Researcher: The target is a bacterial ribonuclease P protein component, with this sequence: MHRSHRLRKNEEFQKVFQKGKSAANKQFVIYTLENQGQATFRIGISASKKIGNAVTRNKVKRLLKEAIAAIEDRIKPHLDIIVIVRPGVEEMPLASIQGSLMHALKRAKAIKAVEIHNEKRG

The starting design is a minibinder of 82 residues: MTLEEKFAIEFLRYLRKHGGVPEDVRQELIAQYEIFLATVEFVKENLDELSEKQKEEFMIKTFPKLLRKLDEIVEEWRRRRQ

Structure prediction before any mutation:
């Protein structure tokens, strides 16, 4: 995941938590906030302490960064996004994590609308 | 008493006040509290430039947003059962 897509500043996180919308599935909580001042999306990732020790949490964060990079062309621009990883993800294979992440992002309305060209990417 | 213990007490009081809600609504309330706890954990781990006092102020400022979200869930349930 490119550094240009990283949400990093305190004020940015606070703003998303305070003003943003949330959606969730079993594996993820997604906060979103529209930010027309940003040409792209930005994402911050957090892993719950209930997932395990620091090694396990960092492994989960790395897998999520990989999953996000694989779909970054599908993510809407002009969004600041926080992904909070819930317990259970640490036991999942990457493919299941990717599917669940896509599902959560869709529920958060963070995925671009289906285009007539989606069949070409199949 | 820690700030997290105070939040837990306030949340338990909320659940008791609304003890008549169905189990699915109760689980939604608990899920929102878990989201709040995950948010608190995020701030502690990722906003290192904030002092401990600033982190606490953020959490205190954010807790009322949780309470408003819980109220929305309960009110939506009440509207649906009418």
């Amino acid at each position: 995941m490119h550094r240009s897509h990283r949400l990093r500043k305190n004020e940015e996180f606070q703003k998303v938590f305070q003003k943003g919308k949330s959606a969730a599935n079993k594996q993820f909580v997604i906060y979103t906030l529209e930010n027309q001042g940003q040409a792209t999306f930005r994402i911050g990732i957090s892993a719950s302490k209930k997932i395990g020790n620091a090694v396990t949490r960092n492994k989960v964060k790395r897998l999520l960064k990989e999953a996000i990079a694989a779909i970054e062309d599908r993510i809407k621009p002009h969004l600041d996004i926080i992904v909070i990883v819930r317990p259970g993800v640490e036991e999942m294979p990457l493919a299941s994590i990717q599917g669940s992440l896509m599902h959560a992002l869709k529920r958060a309305k963070a995925i671009k609308a289906v285009e007539i060209h989606n069949e070409k990417r199949g | 008493m820690t700030l997290e213990e105070k939040f837990a007490i306030e949340f338990l009081r909320y659940l008791r006040k609304h003890g008549g809600v169905p189990e699915d609504v109760r689980q939604e309330l608990i899920a929102q509290y878990e989201i709040f706890l995950a948010t608190v954990e995020f701030v502690k781990e990722n906003l290192d430039e904030l002092s401990e006092k600033q982190k606490e102020e953020f959490m205190i400022k954010t807790f009322p947003k949780l309470l408003r979200k819980l109220d929305e869930i309960v009110e939506e349930w009440r509207r649906r059962r009418q």

How does it sit on the target?

Modeller: Every structure and binding outcome here is computed, not measured. The binder lays its second helix across the target's strands. Binder I35 rests on target V29 and Y31, A38 on I84, and F42 against F13, F17, I45 and S46, while T39 touches target F17 and hydrogen-bonds to Y31. Binder E34 and E45 form salt bridges with target R86 and R57 respectively, and E41 hydrogen-bonds to the backbone of target K49.

In the following loop, binder L47 and L50 meet target N10. From the third helix, F58 covers target Q14 and F17, and K65 reaches the backbone of F17 and Q18. This design is the initial parent, meaning the best so far, from which each candidate is made.

Researcher: True or false: relative to the parent, A38G would favor binding.

Modeller: False; it is predicted to disfavor binding. Glycine removes the methyl group that rests on target I84, and it tends to loosen helices. Either could matter, but the candidate cannot be placed reliably on the target.

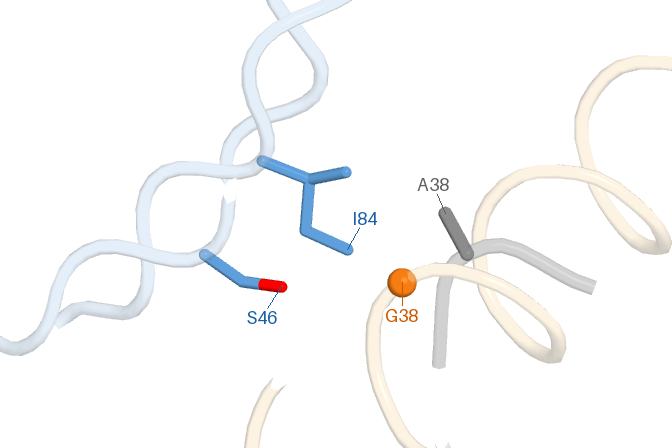
A38G near target S46 and I84, with the old side chain in gray, the replacement in orange and target residues in blue. These views use one predicted model apiece and draw its polar contacts as dashes; the text goes by what most predictions agree on, which may be fewer bonds.

Researcher: Good or bad for binding: I35V/E45K?

Modeller: Bad, in the prediction. Valine shortens the side chain lying on target V29 and Y31, and lysine brings positive charge to a position facing target K49 and R57. Poorer packing and repulsion are both plausible, but the new pose is uncertain and neither replacement can be blamed alone.

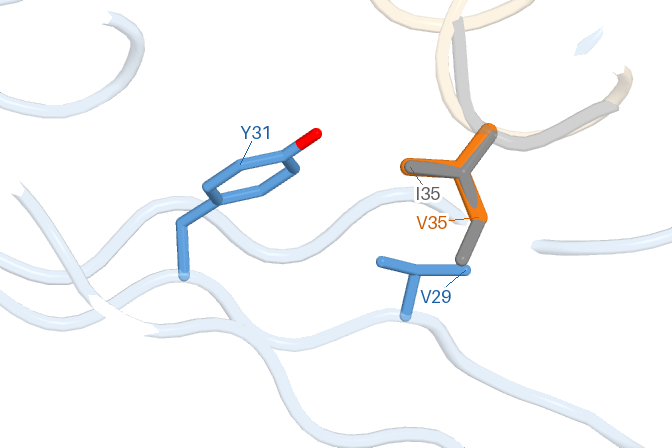
I35V beside target V29 and Y31, with the candidate laid onto the parent's pose.

Researcher: Is binding preserved in the K61N candidate?

Modeller: Yes, it is predicted to be essentially preserved. K61, on the third helix, only grazes target Q18, so there may be little to lose, though the candidate's placement is doubtful. A tie leaves the parent unchanged.

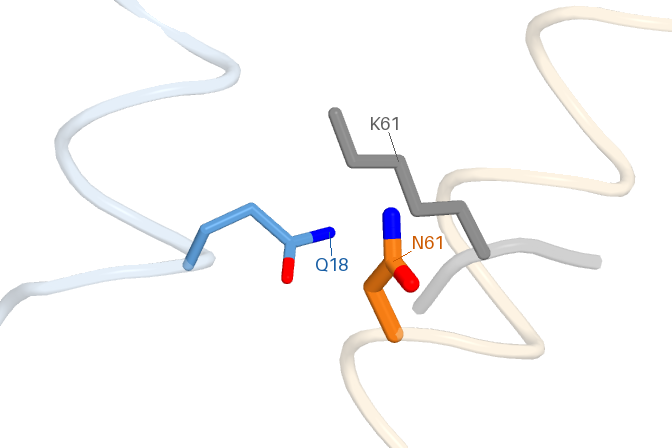
K61N near target Q18.

Researcher: True or false: E45I would favor binding.

Modeller: False; predicted binding is about the same. Isoleucine still leans on target K49 but cannot form the salt bridge to R57. Binder I35, A38 and E41 also lose their packing against target Y31, I84 and S48 respectively. The contacts don't explain why these losses cost so little, but the R57 bridge seems dispensable.

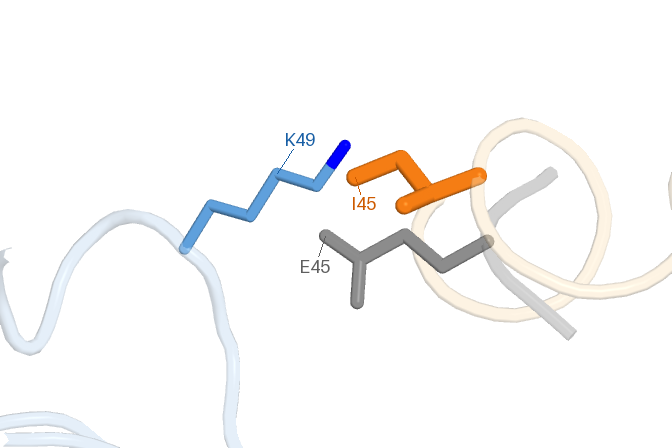
E45I beside target K49, with the parent laid onto the new pose.

Researcher: Good or bad for binding: F42Y?

Modeller: Neither, as modelled. Tyrosine stays against target F13, I45 and S46 but leaves F17, and binder K65 loses its hydrogen bonds to the target backbone. The aromatic ring probably does enough of the same job, with no net gain from the hydroxyl.

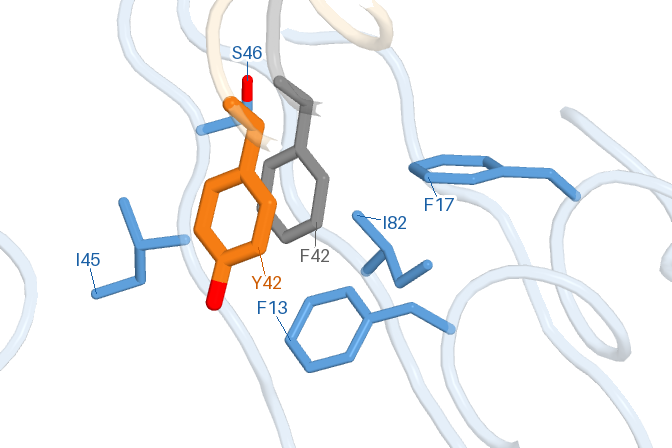
F42Y among target F13, F17, I45, S46 and I82.

Researcher: Is binding preserved with L50Y?

Modeller: Yes, computed binding is essentially unchanged. In the binder's loop, tyrosine keeps leucine's contact with target N10 and adds packing and a hydrogen bond to Q14. A hydrogen bond at the edge of an interface competes with water, which may be why it brings no advantage.

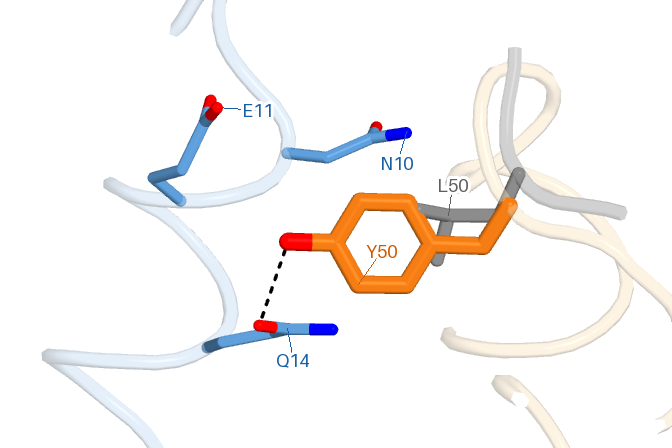
L50Y with target N10, E11 and Q14.

Researcher: True or false: E49R would favor binding.

Modeller: False; binding is expected to be unaffected. Glutamate and arginine alike only brush target N10, so this loop position appears indifferent to charge. Elsewhere, binder K65 stops packing against target Q18, without evident cost.

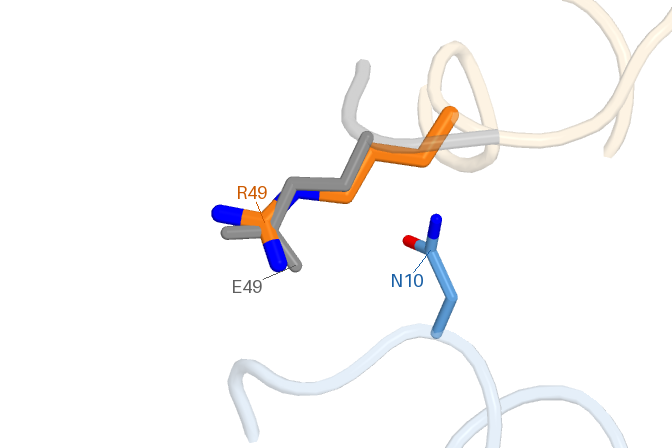
E49R near target N10.

Researcher: Good or bad for binding: K65L?

Modeller: Neither good nor bad, by prediction. Leucine still lies against target Q18, but the hydrogen bonds to the backbone of F17 and Q18 disappear. That suggests they contribute little, or that leucine's packing makes up for them.

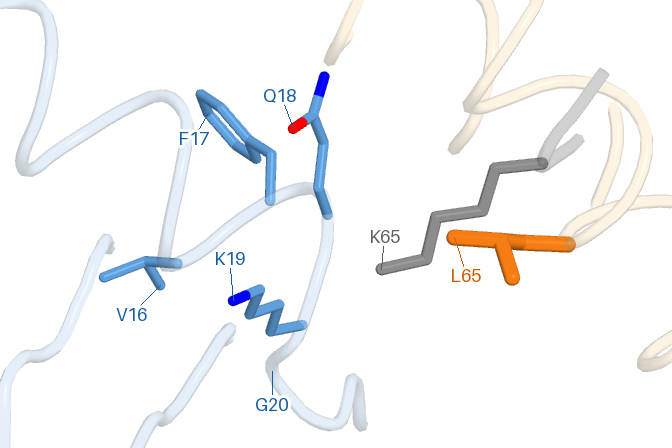
K65L beside the target stretch from V16 to G20.

Researcher: Is binding preserved in the F42N candidate?

Modeller: No, predicted binding is reduced. A small polar amide replaces the ring nestled against target F13, F17, I45 and S46, and no dependable pose emerges. Since tyrosine is tolerated here, the likely requirement is a broad, largely nonpolar side chain to cover this patch.

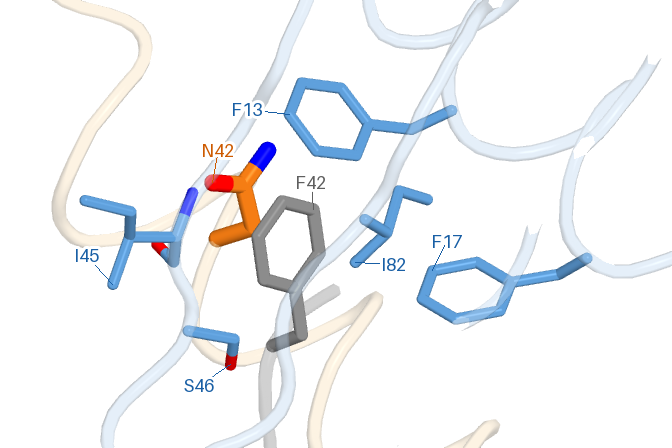
F42N with target F13, F17, I45, S46 and I82.

Researcher: True or false: A38M/E45D would favor binding.

Modeller: False; modelled binding stays about level. Methionine keeps alanine's contact with target I84 and extends to V29 and R86. Aspartate stays against target K49 and forms a salt bridge with it in place of the one to R57. Position 38 evidently has room for a larger residue, though a gain from one replacement could be masking a loss from the other.

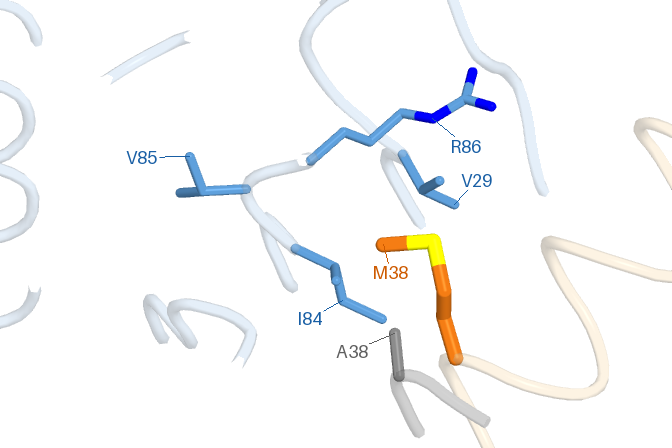
A38M with target V29, I84, V85 and R86.

Researcher: Good or bad for binding: K61D?

Modeller: Neither, according to the prediction, although the pose is unreliable. The lysine hardly reaches target Q18, and with asparagine and aspartate both tolerated, its charge seems unimportant. The starting design is still the parent.

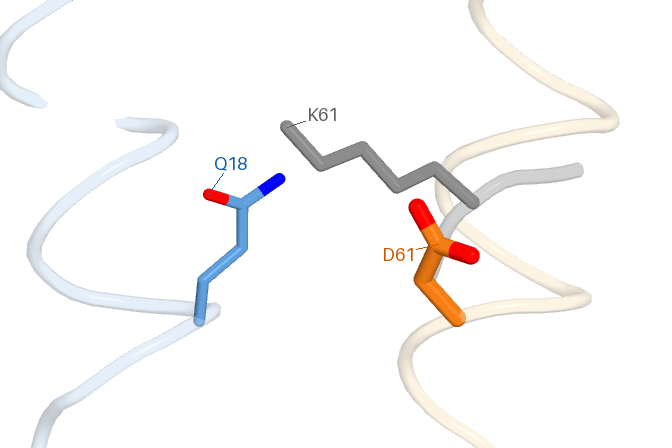
K61D near target Q18.

Researcher: Is binding preserved with Q32E/A38D?

Modeller: Preserved and improved, in the prediction, so this candidate becomes the parent. Where A38 rested on target I84, D38 forms a salt bridge with R86. Binder E34 gives up its own bridge to R86, and K65 loses its hydrogen bond to the target Q18 backbone. E32 just skims target S22, whereas Q32 had no lasting contact. Position 38 may be the better place from which to engage the arginine, but this candidate cannot separate the two replacements.

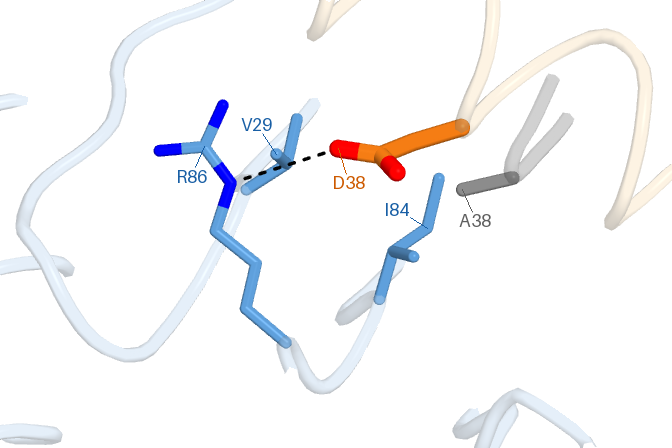
A38D with target V29, I84 and R86.

Researcher: True or false: relative to this new parent, L50M would favor binding.

Modeller: True, as predicted, and M50 is carried forward. In the parent, leucine only brushes target N10 and Q14, while methionine settles against Q14. Tyrosine also reached Q14, in the earlier parent and without benefit, so that contact alone is no explanation. The flexible methionine may simply fit more comfortably.

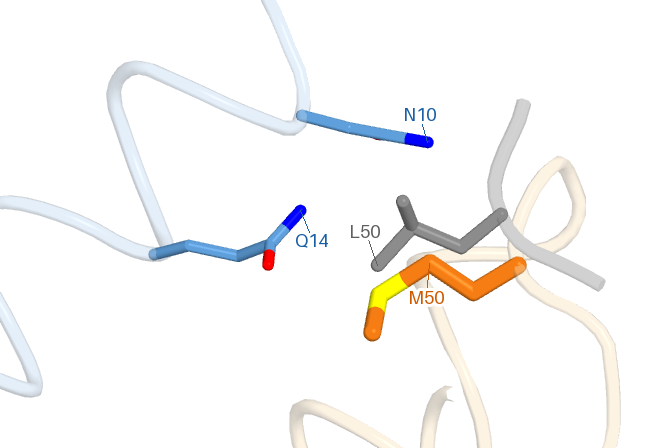
L50M beside target N10 and Q14.

Researcher: Good or bad for binding: D48L?

Modeller: Bad, as computed, so D48 stays. The aspartate has only a glancing contact with target N10 and leucine has no steady one, which hardly accounts for the decline. Aspartate often helps shape loops, and it might be positioning its binder neighbours L47 and M50.

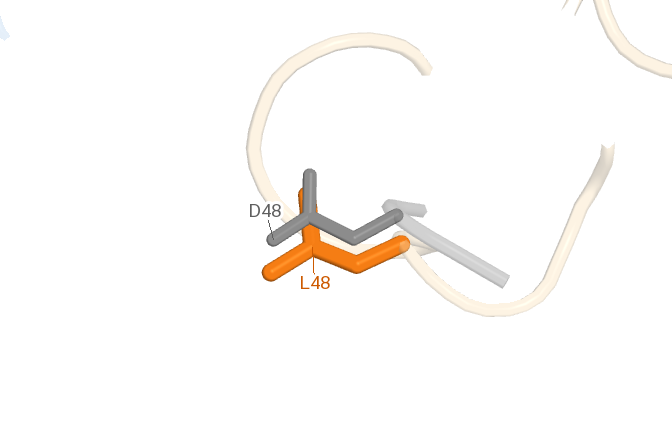
D48L, with no target residue close enough to be drawn.

Researcher: Is binding preserved in the E34R candidate?

Modeller: Preserved and predicted to improve, making this the parent. Both side chains barely reach target R86, so direct contacts don't explain the gain. One possibility is that, with binder D38 now holding the salt bridge, arginine eases the crowding of negative charge on the second helix.

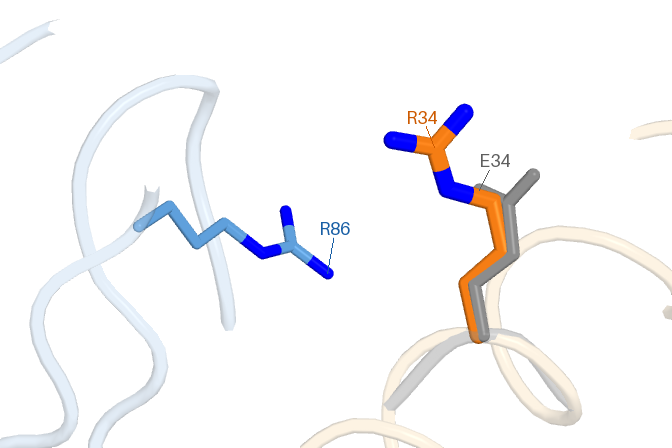
E34R near target R86.

Researcher: True or false: D38A would favor binding.

Modeller: False; it is predicted to disfavor binding strongly, and the parent stands. Alanine returns to target I84 but gives up the packing against V29 and the salt bridge to R86, while binder K65 slips off target Q18. With E32 still present, this isolates D38 as important in the current parent, most likely through its charge pairing.

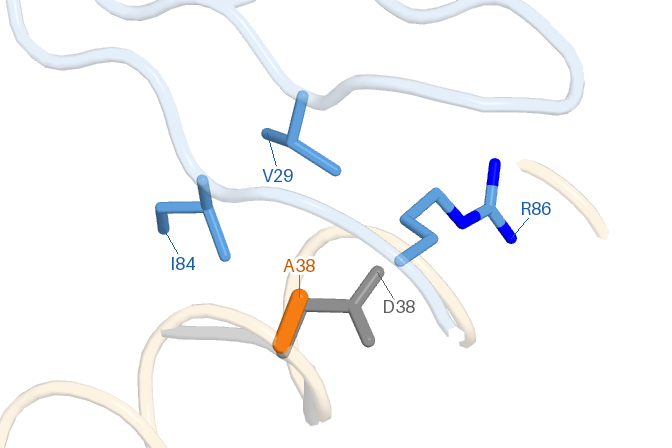
D38A with target V29, I84 and R86.

Researcher: Good or bad for binding: F58V?

Modeller: Bad, with a large predicted loss, so F58 stays. Its ring spans Q14, F17 and Q18 on the target's helix, whereas valine reaches only Q14. Binder I35 also loses contact with target Y31. Valine is probably too short to cover this surface, and it is less suited to a helix.

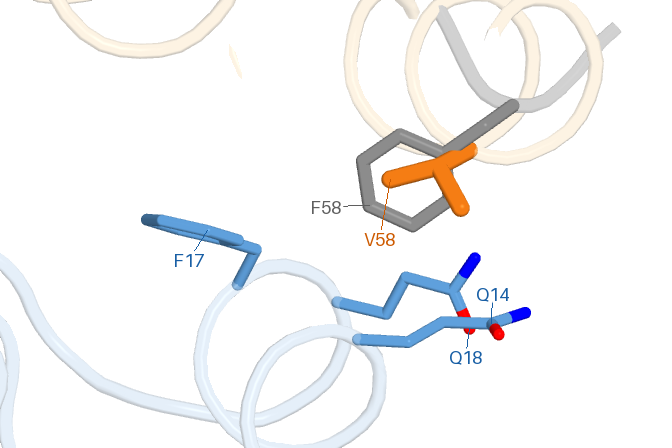
F58V with target Q14, F17 and Q18.

Researcher: Is binding preserved with T62L?

Modeller: Preserved and improved, as modelled, and the replacement is kept. Threonine, one turn along from binder F58, scarcely meets target Q18. Leucine lies against both F17 and Q18, plausibly extending the nonpolar cover that F58 provides.

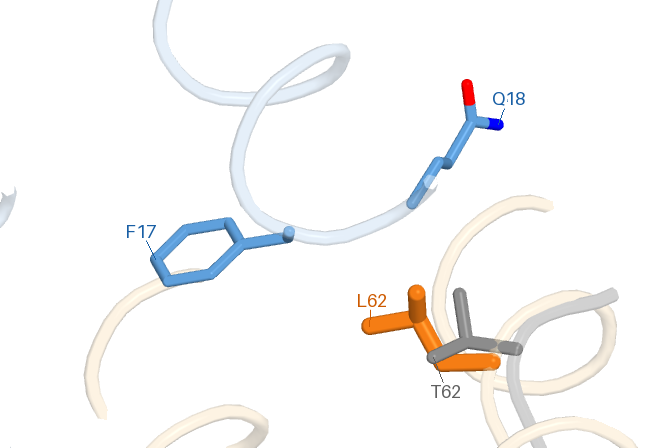
T62L beside target F17 and Q18.

Researcher: Which design is best overall?

Modeller: The one carrying Q32E/E34R/A38D/L50M/T62L. It is predicted to bind far better than the starting design, and its interface is modelled with confidence.

Its sequence is: MTLEEKFAIEFLRYLRKHGGVPEDVRQELIAEYRIFLDTVEFVKENLDEMSEKQKEEFMIKLFPKLLRKLDEIVEEWRRRRQ

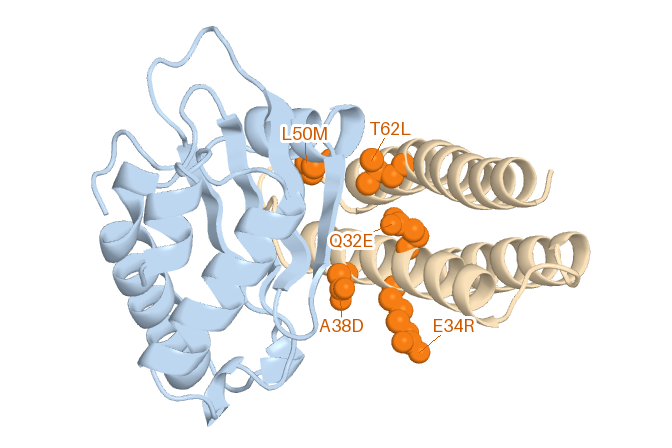
The whole final complex, with the target in pale blue, the binder in pale orange and the side chains that differ from the start as orange spheres.

Researcher: What does this target want from a binder?

Modeller: The predictions favor broad nonpolar cover over target F13, F17 and the neighbouring strands. In the final design, binder F42 lies against those phenylalanines and target S46, I82 and I84, while T39, V43, F58 and L62 gather around F17. That points to an aromatic ring at 42, a large side chain such as phenylalanine at 58, and leucine at 62. On the flanks, binder I35 covers target A24, V29 and Y31, and methionine at 50 suits target Q14.

Charge appears to matter selectively. The predictions favor aspartate at binder position 38, paired with target R86, and, for less clear reasons, arginine at 34 and aspartate at 48. They tolerate charge reversal at 49 and 61 and loss of charge at 45 and 65, so a modelled salt bridge or hydrogen bond need not be an important one.

They disfavor glycine at 38 or a return to alanine there, a small polar residue at 42, valine at 58, leucine at 48, and the combination of valine at 35 with lysine at 45.